The binder covered a surface of strands and loops on an RNA-binding protein from Oscillospiraceae, reaching across to the start of a helix. Lysines and acidic residues lay there among leucines, valines and tyrosines.

The target sequence was: MAKKKEEAKALLYKGRQLVKRGNVIIYGDACDKYYLRMTILKTKMVEDVEVATYIYIELISSADDKTVKKAERQDMYEALDIGGFWLEEALGAN

The binder was a nanobody, which started as: QVQLQESGGGLVQAGGSLRLSCAASGSDLSGAGMGWYRQAPGKQREFVAISLDGLTFYAGSVKGRFTISRDNAKNTVYLQMNSLEPEDTAVYYCNVNINLREYWGQGTQVTVSA

In silico complex, binder last:
Amino acid sequence: MAKKKEEAKALLYKGRQLVKRGNVIIYGDACDKYYLRMTILKTKMVEDVEVATYIYIELISSADDKTVKKAERQDMYEALDIGGFWLEEALGAN
Amino acid sequence: QVQLQESGGGLVQAGGSLRLSCAASGSDLSGAGMGWYRQAPGKQREFVAISLDGLTFYAGSVKGRFTISRDNAKNTVYLQMNSLEPEDTAVYYCNVNINLREYWGQGTQVTVSA
């Protein structure tokens, strides 16, 4: 049986979609004015599970796919915290 | 259709441990995005732990104390909760995402007494 090559791996986080493909996570919806892109640059194994330890975070304008804000974090929850804050302010500020 | 059944909640003393289970039926959980959330009285539902495409991460308040895991042969996801504190008291919900569709369990009550 042929396997599908590119199934999205996704979850809802605080009502928005987290979609992971490889080392890139998209948070939000590209149909909105902004979305968040997180690139996992380093990981380590903790008790047989992979944990991100260095994440590059970008708030992206959907109009031209250019980075509006950027940061780096060493923990995925912290990355989502700051990136989620940016996204909510950007979408709420119009 | 896909159904999630949580179990393992209950009353425990501070410093104790509980293991929550979320068994799925109606679909294979291999490769699914999976998570645990909780809602304390008077508060909004908050993130606890996520397992997504081999990546795991936790809310800061539970990091180092809680561990999410899965057993694909049993089609079940777990949350091991150690060093429980009264502030962990909440209804805990299992969440899965299959083919971009979200499913939630009914929740299991965890109560941690001082």

Every structure and binding outcome here was computed, and none was measured. Numbering runs sequentially along each chain rather than by an antibody scheme. A script chose the swaps, and each trial was made on, and compared with, the best binder so far, the working design.

The first trial swapped L to W at position 52 in CDR2, where leucine lay against the target's K9, A10 and K20. The takeaway was that predicted binding improved, and W52 entered the working design. Tryptophan kept those neighbours and reached the target's L11 and L18, so its broad ring probably covered more hydrophobic surface. Binder N97 also replaced Y37 in hydrogen bonding to the backbone of target L12.

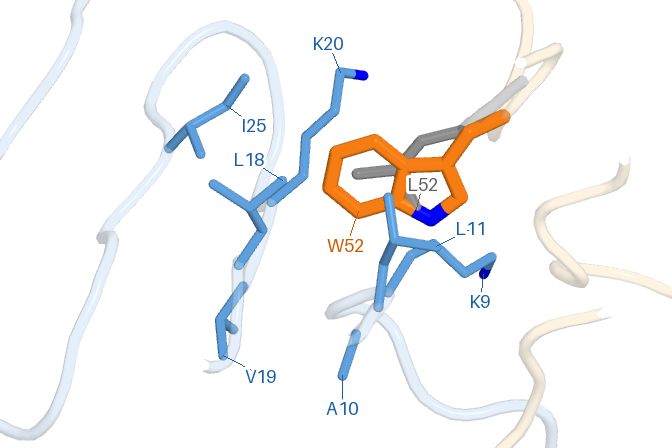
L to W at position 52 near target K9, L11, L18 and K20, with the old side chain gray, the new one orange and target residues blue. Throughout, dashed lines are the polar contacts of just the one model drawn; some don't hold up in repeat predictions, and the text doesn't count them.

The second trial combined G to L at position 31, L to T at position 55 and L to Y at position 100, one in each CDR. G31 had grazed target K9, L55 had touched target K20 and I40, and L100 had met target A10, L12 and Q17. With these in place, the modelled binder plausibly bound worse. It could not be placed reliably, leaving the cause unresolved.

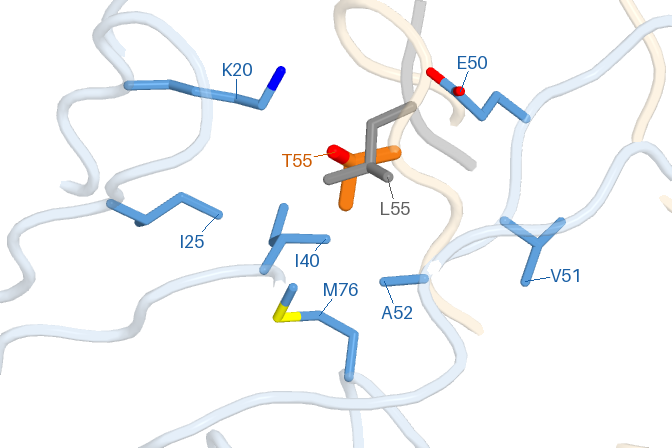
L to T at position 55, near target K20 and I40.

Next came S to G at position 30 and G to S at position 33 in CDR1, with E to L at position 102 in CDR3. S30 had no lasting contact, G33 brushed target L11, and E102 rested on target L12. The swaps rendered the binder far weaker in the prediction. No dependable complex emerged to show which was responsible.

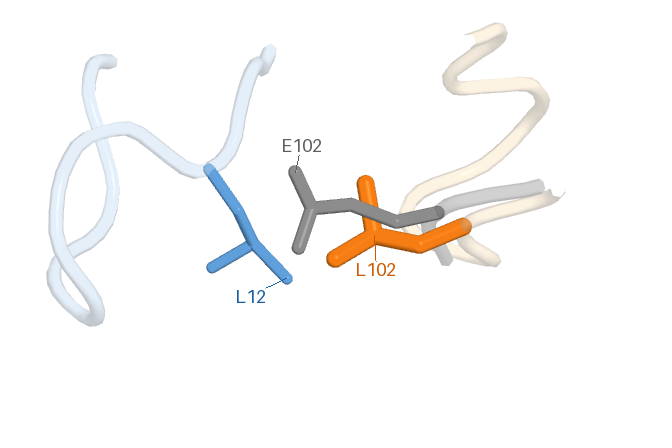
E to L at position 102, beside target L12.

The fourth trial swapped W to D at position 52, L to F at position 55 and E to I at position 102. The old side chains had covered, respectively, the target's patch around L11 and L18, its K20 and I40, and its L12. The calculations indicated that this set strongly disfavored complex formation. The binder's placement was uncertain; putting a small charged group on a hydrophobic patch was a reasonable suspect, but was not tested alone.

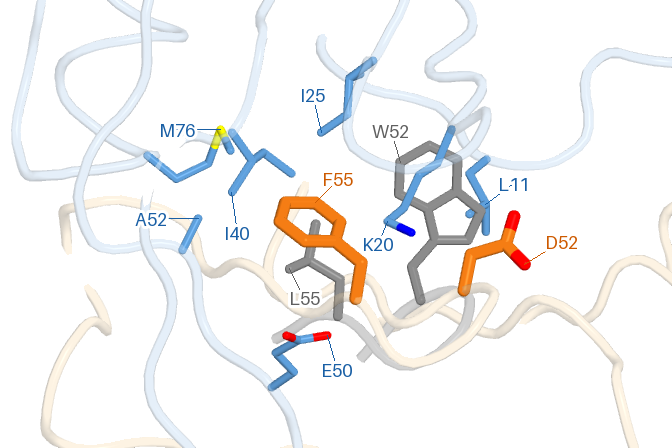
W to D at position 52 and L to F at position 55, near target L11, K20 and I40.

The fifth trial swapped T to K at position 56 in CDR2. Threonine had touched target V49 and shared a backbone-to-backbone hydrogen bond with target E50. With lysine, the binder's predicted hold loosened. The V49 contact survived but the hydrogen bond did not, suggesting that the long side chain disturbed the pairing of the main chains.

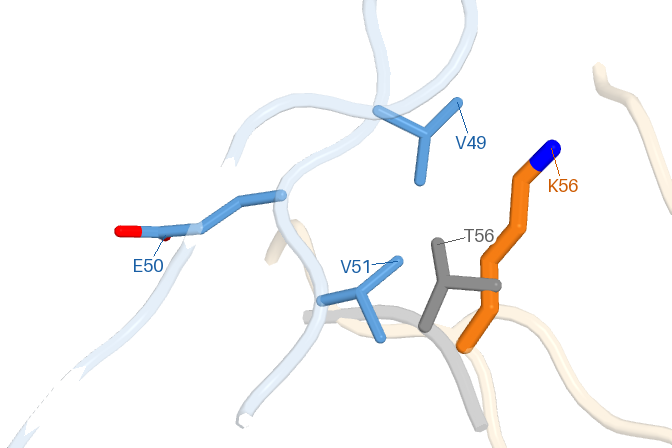
T to K at position 56, beside target V49, E50 and V51.

The sixth trial swapped T to G at position 56, starting from the same contacts with target V49 and E50. Here predicted binding improved greatly, and G56 joined the working design. Glycine gave up V49 but kept the hydrogen bond, while binder L55 gained target M76 and binder T67 gained target E47. Having no side chain probably let the backbone settle more comfortably against the target.

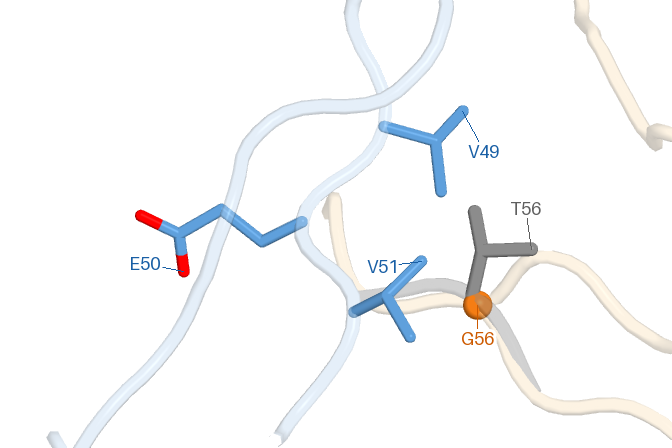
T to G at position 56, beside target V49, E50 and V51.

The seventh trial brought G to D at position 31, F to I at position 57 in CDR2 and I to L at position 98 in CDR3. G31 had skimmed target A10, F57 had lain against target Y13, M76 and L80, and I98 had no regular partner. So changed, the modelled binder plausibly bound about the same, and the swaps were dropped. D31 formed a salt bridge with target K9 and I57 met target M76 and Y77, but lost contacts, including binder F47 with target Y13, may have offset these.

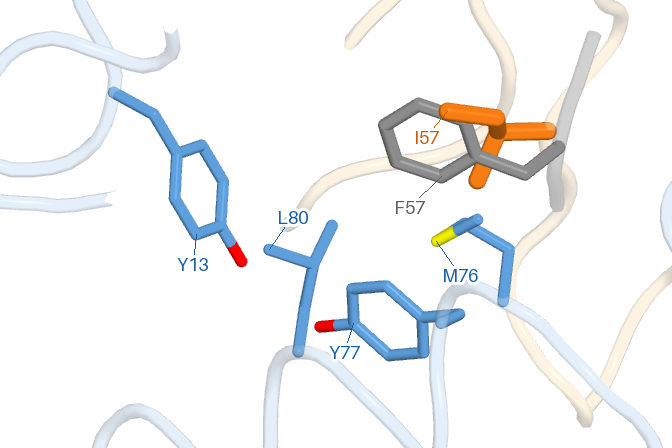
F to I at position 57, among target Y13, M76, Y77 and L80.

The eighth trial swapped G to D at position 33, D to N at position 53 and N to E at position 97. G33 had brushed target L11, D53 had touched target K9 and paired with the charge of target K20, and N97 had met target L11 and L12, hydrogen bonding to the latter's backbone. Together they rendered predicted binding far weaker. The binder shifted, and although D33 formed a salt bridge with target K9, the K20 bridge and L12 bond disappeared. Losing that backbone anchor may have contributed.

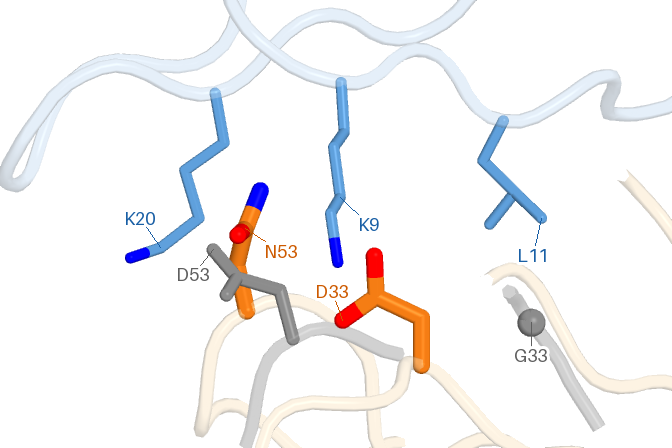
D to N at position 53 and G to D at position 33, near target K9, L11 and K20.

The ninth trial stayed within CDR2: D to G at position 53, F to I at position 57 and Y to F at position 58. D53 and F57 had the contacts already described, while Y58 only grazed target V51, D75 and Y77. The calculations indicated that the combination favored complex formation, and all three entered the working design. G53 gave up the salt bridge, I57 met target M76 and Y77, and F58 remained peripheral. Binder W52 gained target I25 and binder I68 gained target V49, perhaps reflecting a better-seated loop, though no single swap could be credited.

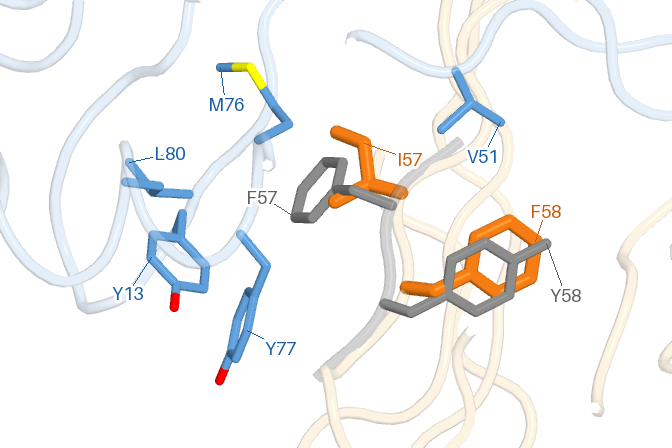
F to I at position 57 and Y to F at position 58, near target V51, M76 and Y77.

The tenth trial swapped G to L at position 56, where glycine had offered just its backbone hydrogen bond to target E50. The computed hold loosened. Leucine kept that bond and touched target V46, V49 and V51, but binder I68 lost V49. Since glycine also outdid threonine, and lysine fell below threonine, a side chain here probably hindered the surrounding fit.

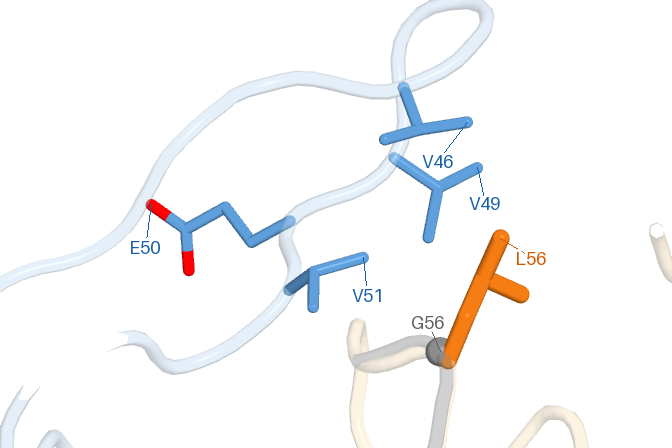
G to L at position 56, among target V46, V49, E50 and V51.

Then came G to M at position 31, I to A at position 57 and L to R at position 100. G31's backbone had been hydrogen bonded to target E6 and K9, I57 had touched target M76 and Y77, and L100 had met target A10 and Q17. The upshot was that predicted binding deteriorated sharply. M31 touched target A8 and K9 without either hydrogen bond, A57 lost Y77, and R100 lost A10. Any of these losses could have mattered.

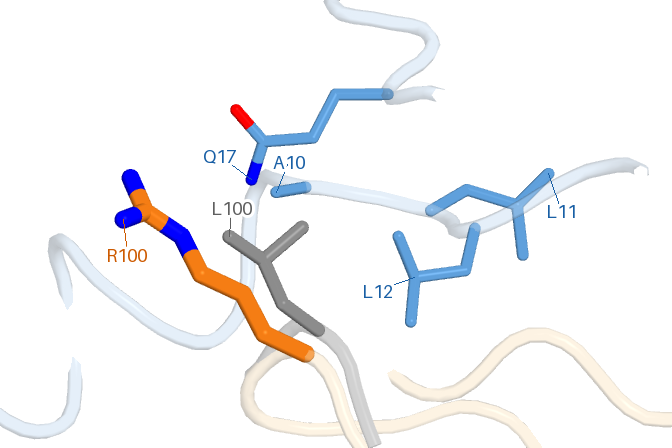
L to R at position 100, near target A10, L12 and Q17.

The twelfth trial swapped I to W at position 98, where isoleucine now leaned on target K9. With tryptophan in place, the modelled binder plausibly bound much as before, and the working design stood. W98 found no stable contact, suggesting that this position contributed little.

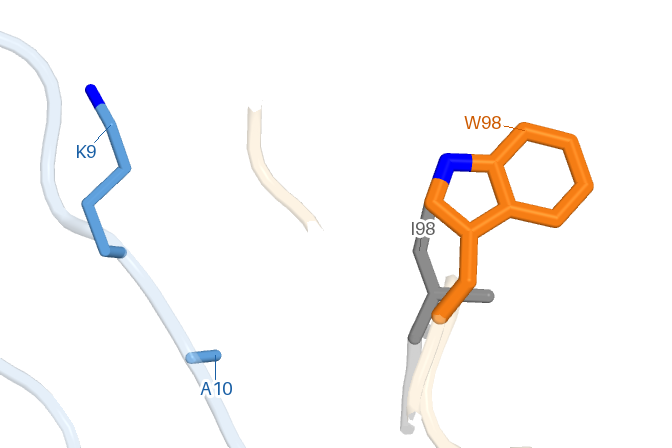
I to W at position 98, near target K9 and A10.

The thirteenth trial combined G to K at position 54, L to W at position 55 and N to Q at position 97. G54 had hydrogen bonded to the backbone of target E50, L55 had touched target K20, I40 and E50, and N97 had held target L11 and L12. The swaps rendered the binder weaker in the prediction. Yet K54 added a salt bridge to E50, W55 reached target T43, and Q97 preserved asparagine's contacts. The cost may have lain elsewhere, as W52 lost target I25 and I57 lost target Y77.

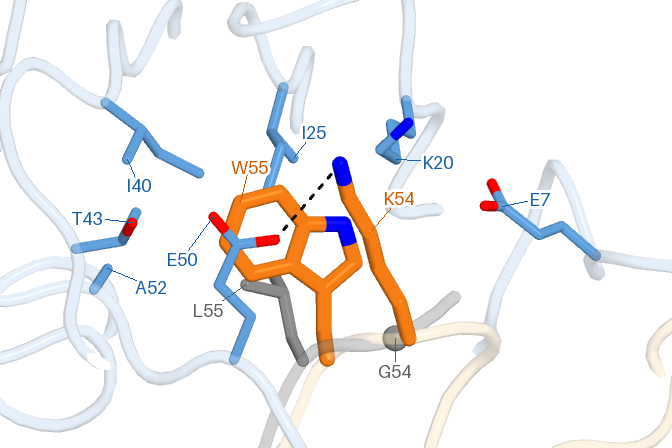
L to W at position 55 and G to K at position 54, near target K20, I40, T43 and E50.

The fourteenth trial swapped F to D at position 58, whose ring had only skimmed target V51, D75 and Y77. The calculations indicated that this strongly disfavored complex formation. Aspartate sat close to target D75, making charge repulsion a likely cause, and binder I68 lost target V49.

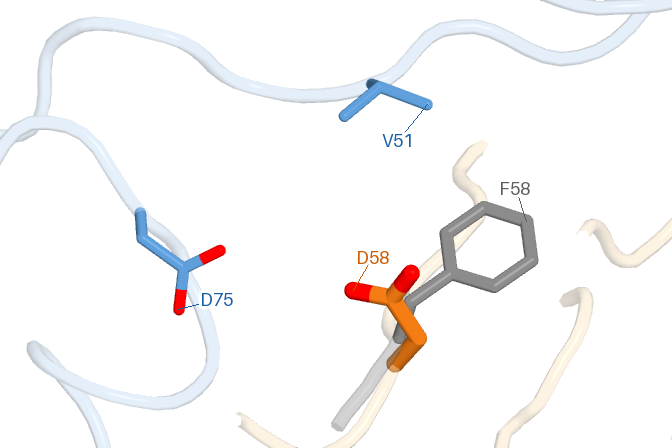
F to D at position 58, beside target V51 and D75.

The fifteenth trial swapped G to Y at position 53, where glycine had lightly touched target A8 and K20. The predicted hold was essentially unchanged, and glycine stayed. Tyrosine rested against K20, so there was apparently room for a ring but little to gain from it.

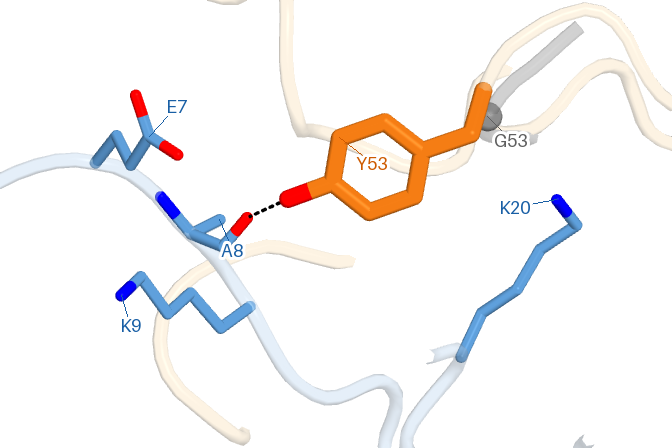
G to Y at position 53, near target A8, K9 and K20.

The sixteenth trial swapped I to T at position 57, which faced M76 and Y77 on the target's helix. Predicted binding deteriorated greatly. Threonine touched both residues too, so the contacts alone did not explain the drop. Its smaller, polar side chain was probably a poor match for that hydrophobic surface.

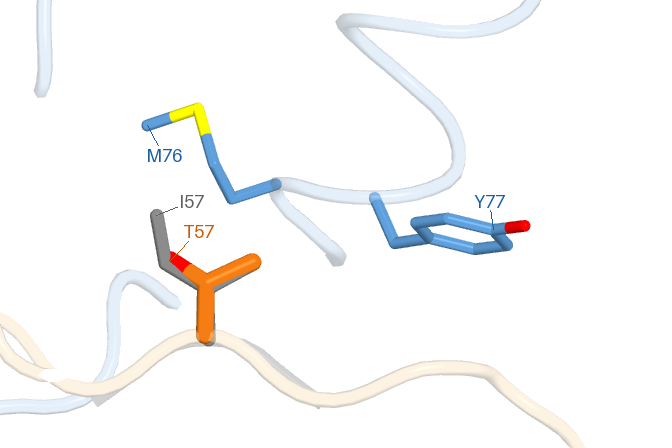
I to T at position 57, against target M76 and Y77.

The seventeenth trial swapped W to M at position 52, L to N at position 55 and F to N at position 58. W52 had spanned target A8, L11, L18, V19, K20 and I25 and hydrogen bonded to the backbone of target K9. L55 had touched target K20, I40 and E50, and F58 had grazed target V51, D75 and Y77. With these swaps, the modelled binder plausibly bound far worse. No trustworthy arrangement emerged, though stripping so much hydrophobic surface from CDR2 was a likely reason.

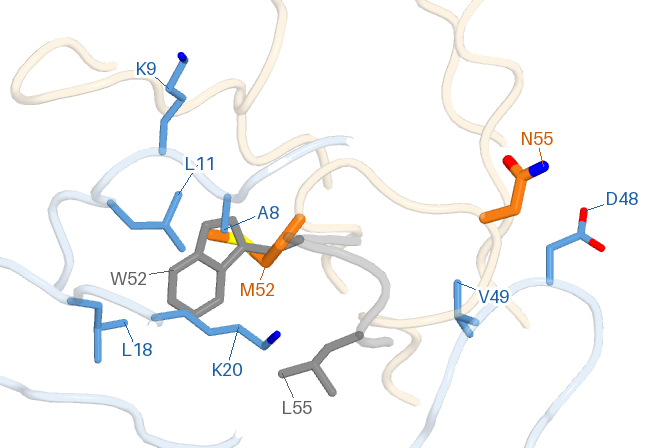
W to M at position 52 and L to N at position 55, laid onto the earlier design's pose near target L11, L18 and K20.

The best design overall was the working design from the ninth trial, predicted to bind far better than the start through a confidently modelled interface. It carried W52, G53, G56, I57 and F58, all in CDR2.

Its sequence was: QVQLQESGGGLVQAGGSLRLSCAASGSDLSGAGMGWYRQAPGKQREFVAISWGGLGIFAGSVKGRFTISRDNAKNTVYLQMNSLEPEDTAVYYCNVNINLREYWGQGTQVTVSA

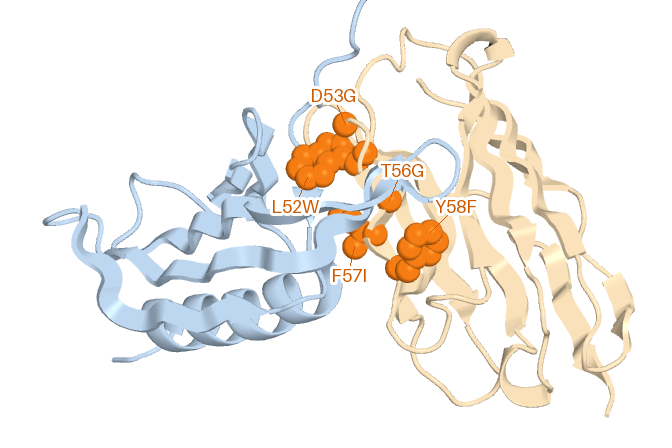
The whole final complex, with the target pale blue, the binder pale orange and side chains that differ from the start as orange spheres.

For this target, the predictions favored a binder built around CDR2: tryptophan at position 52 over the target's L11, L18 and I25, glycine at position 56 pairing with the backbone of target E50, and a hydrophobic side chain such as isoleucine at position 57 against target M76 and Y77. Binder G31, G54 and N97 added hydrogen bonds involving the backbone, and L55 and L100 added nonpolar contact, though none of these was varied alone. The framework helped too, with F47 and A59 on target Y77 and salt bridges from K63 to target D75 and R70 to target E6. Positions 53 and 98 tolerated large rings without benefit. The predictions argued against a side chain at position 56, a small polar one at position 57 and a negative charge at position 58, and they suggested that extra contacts or salt bridges were worth little if the existing fit suffered.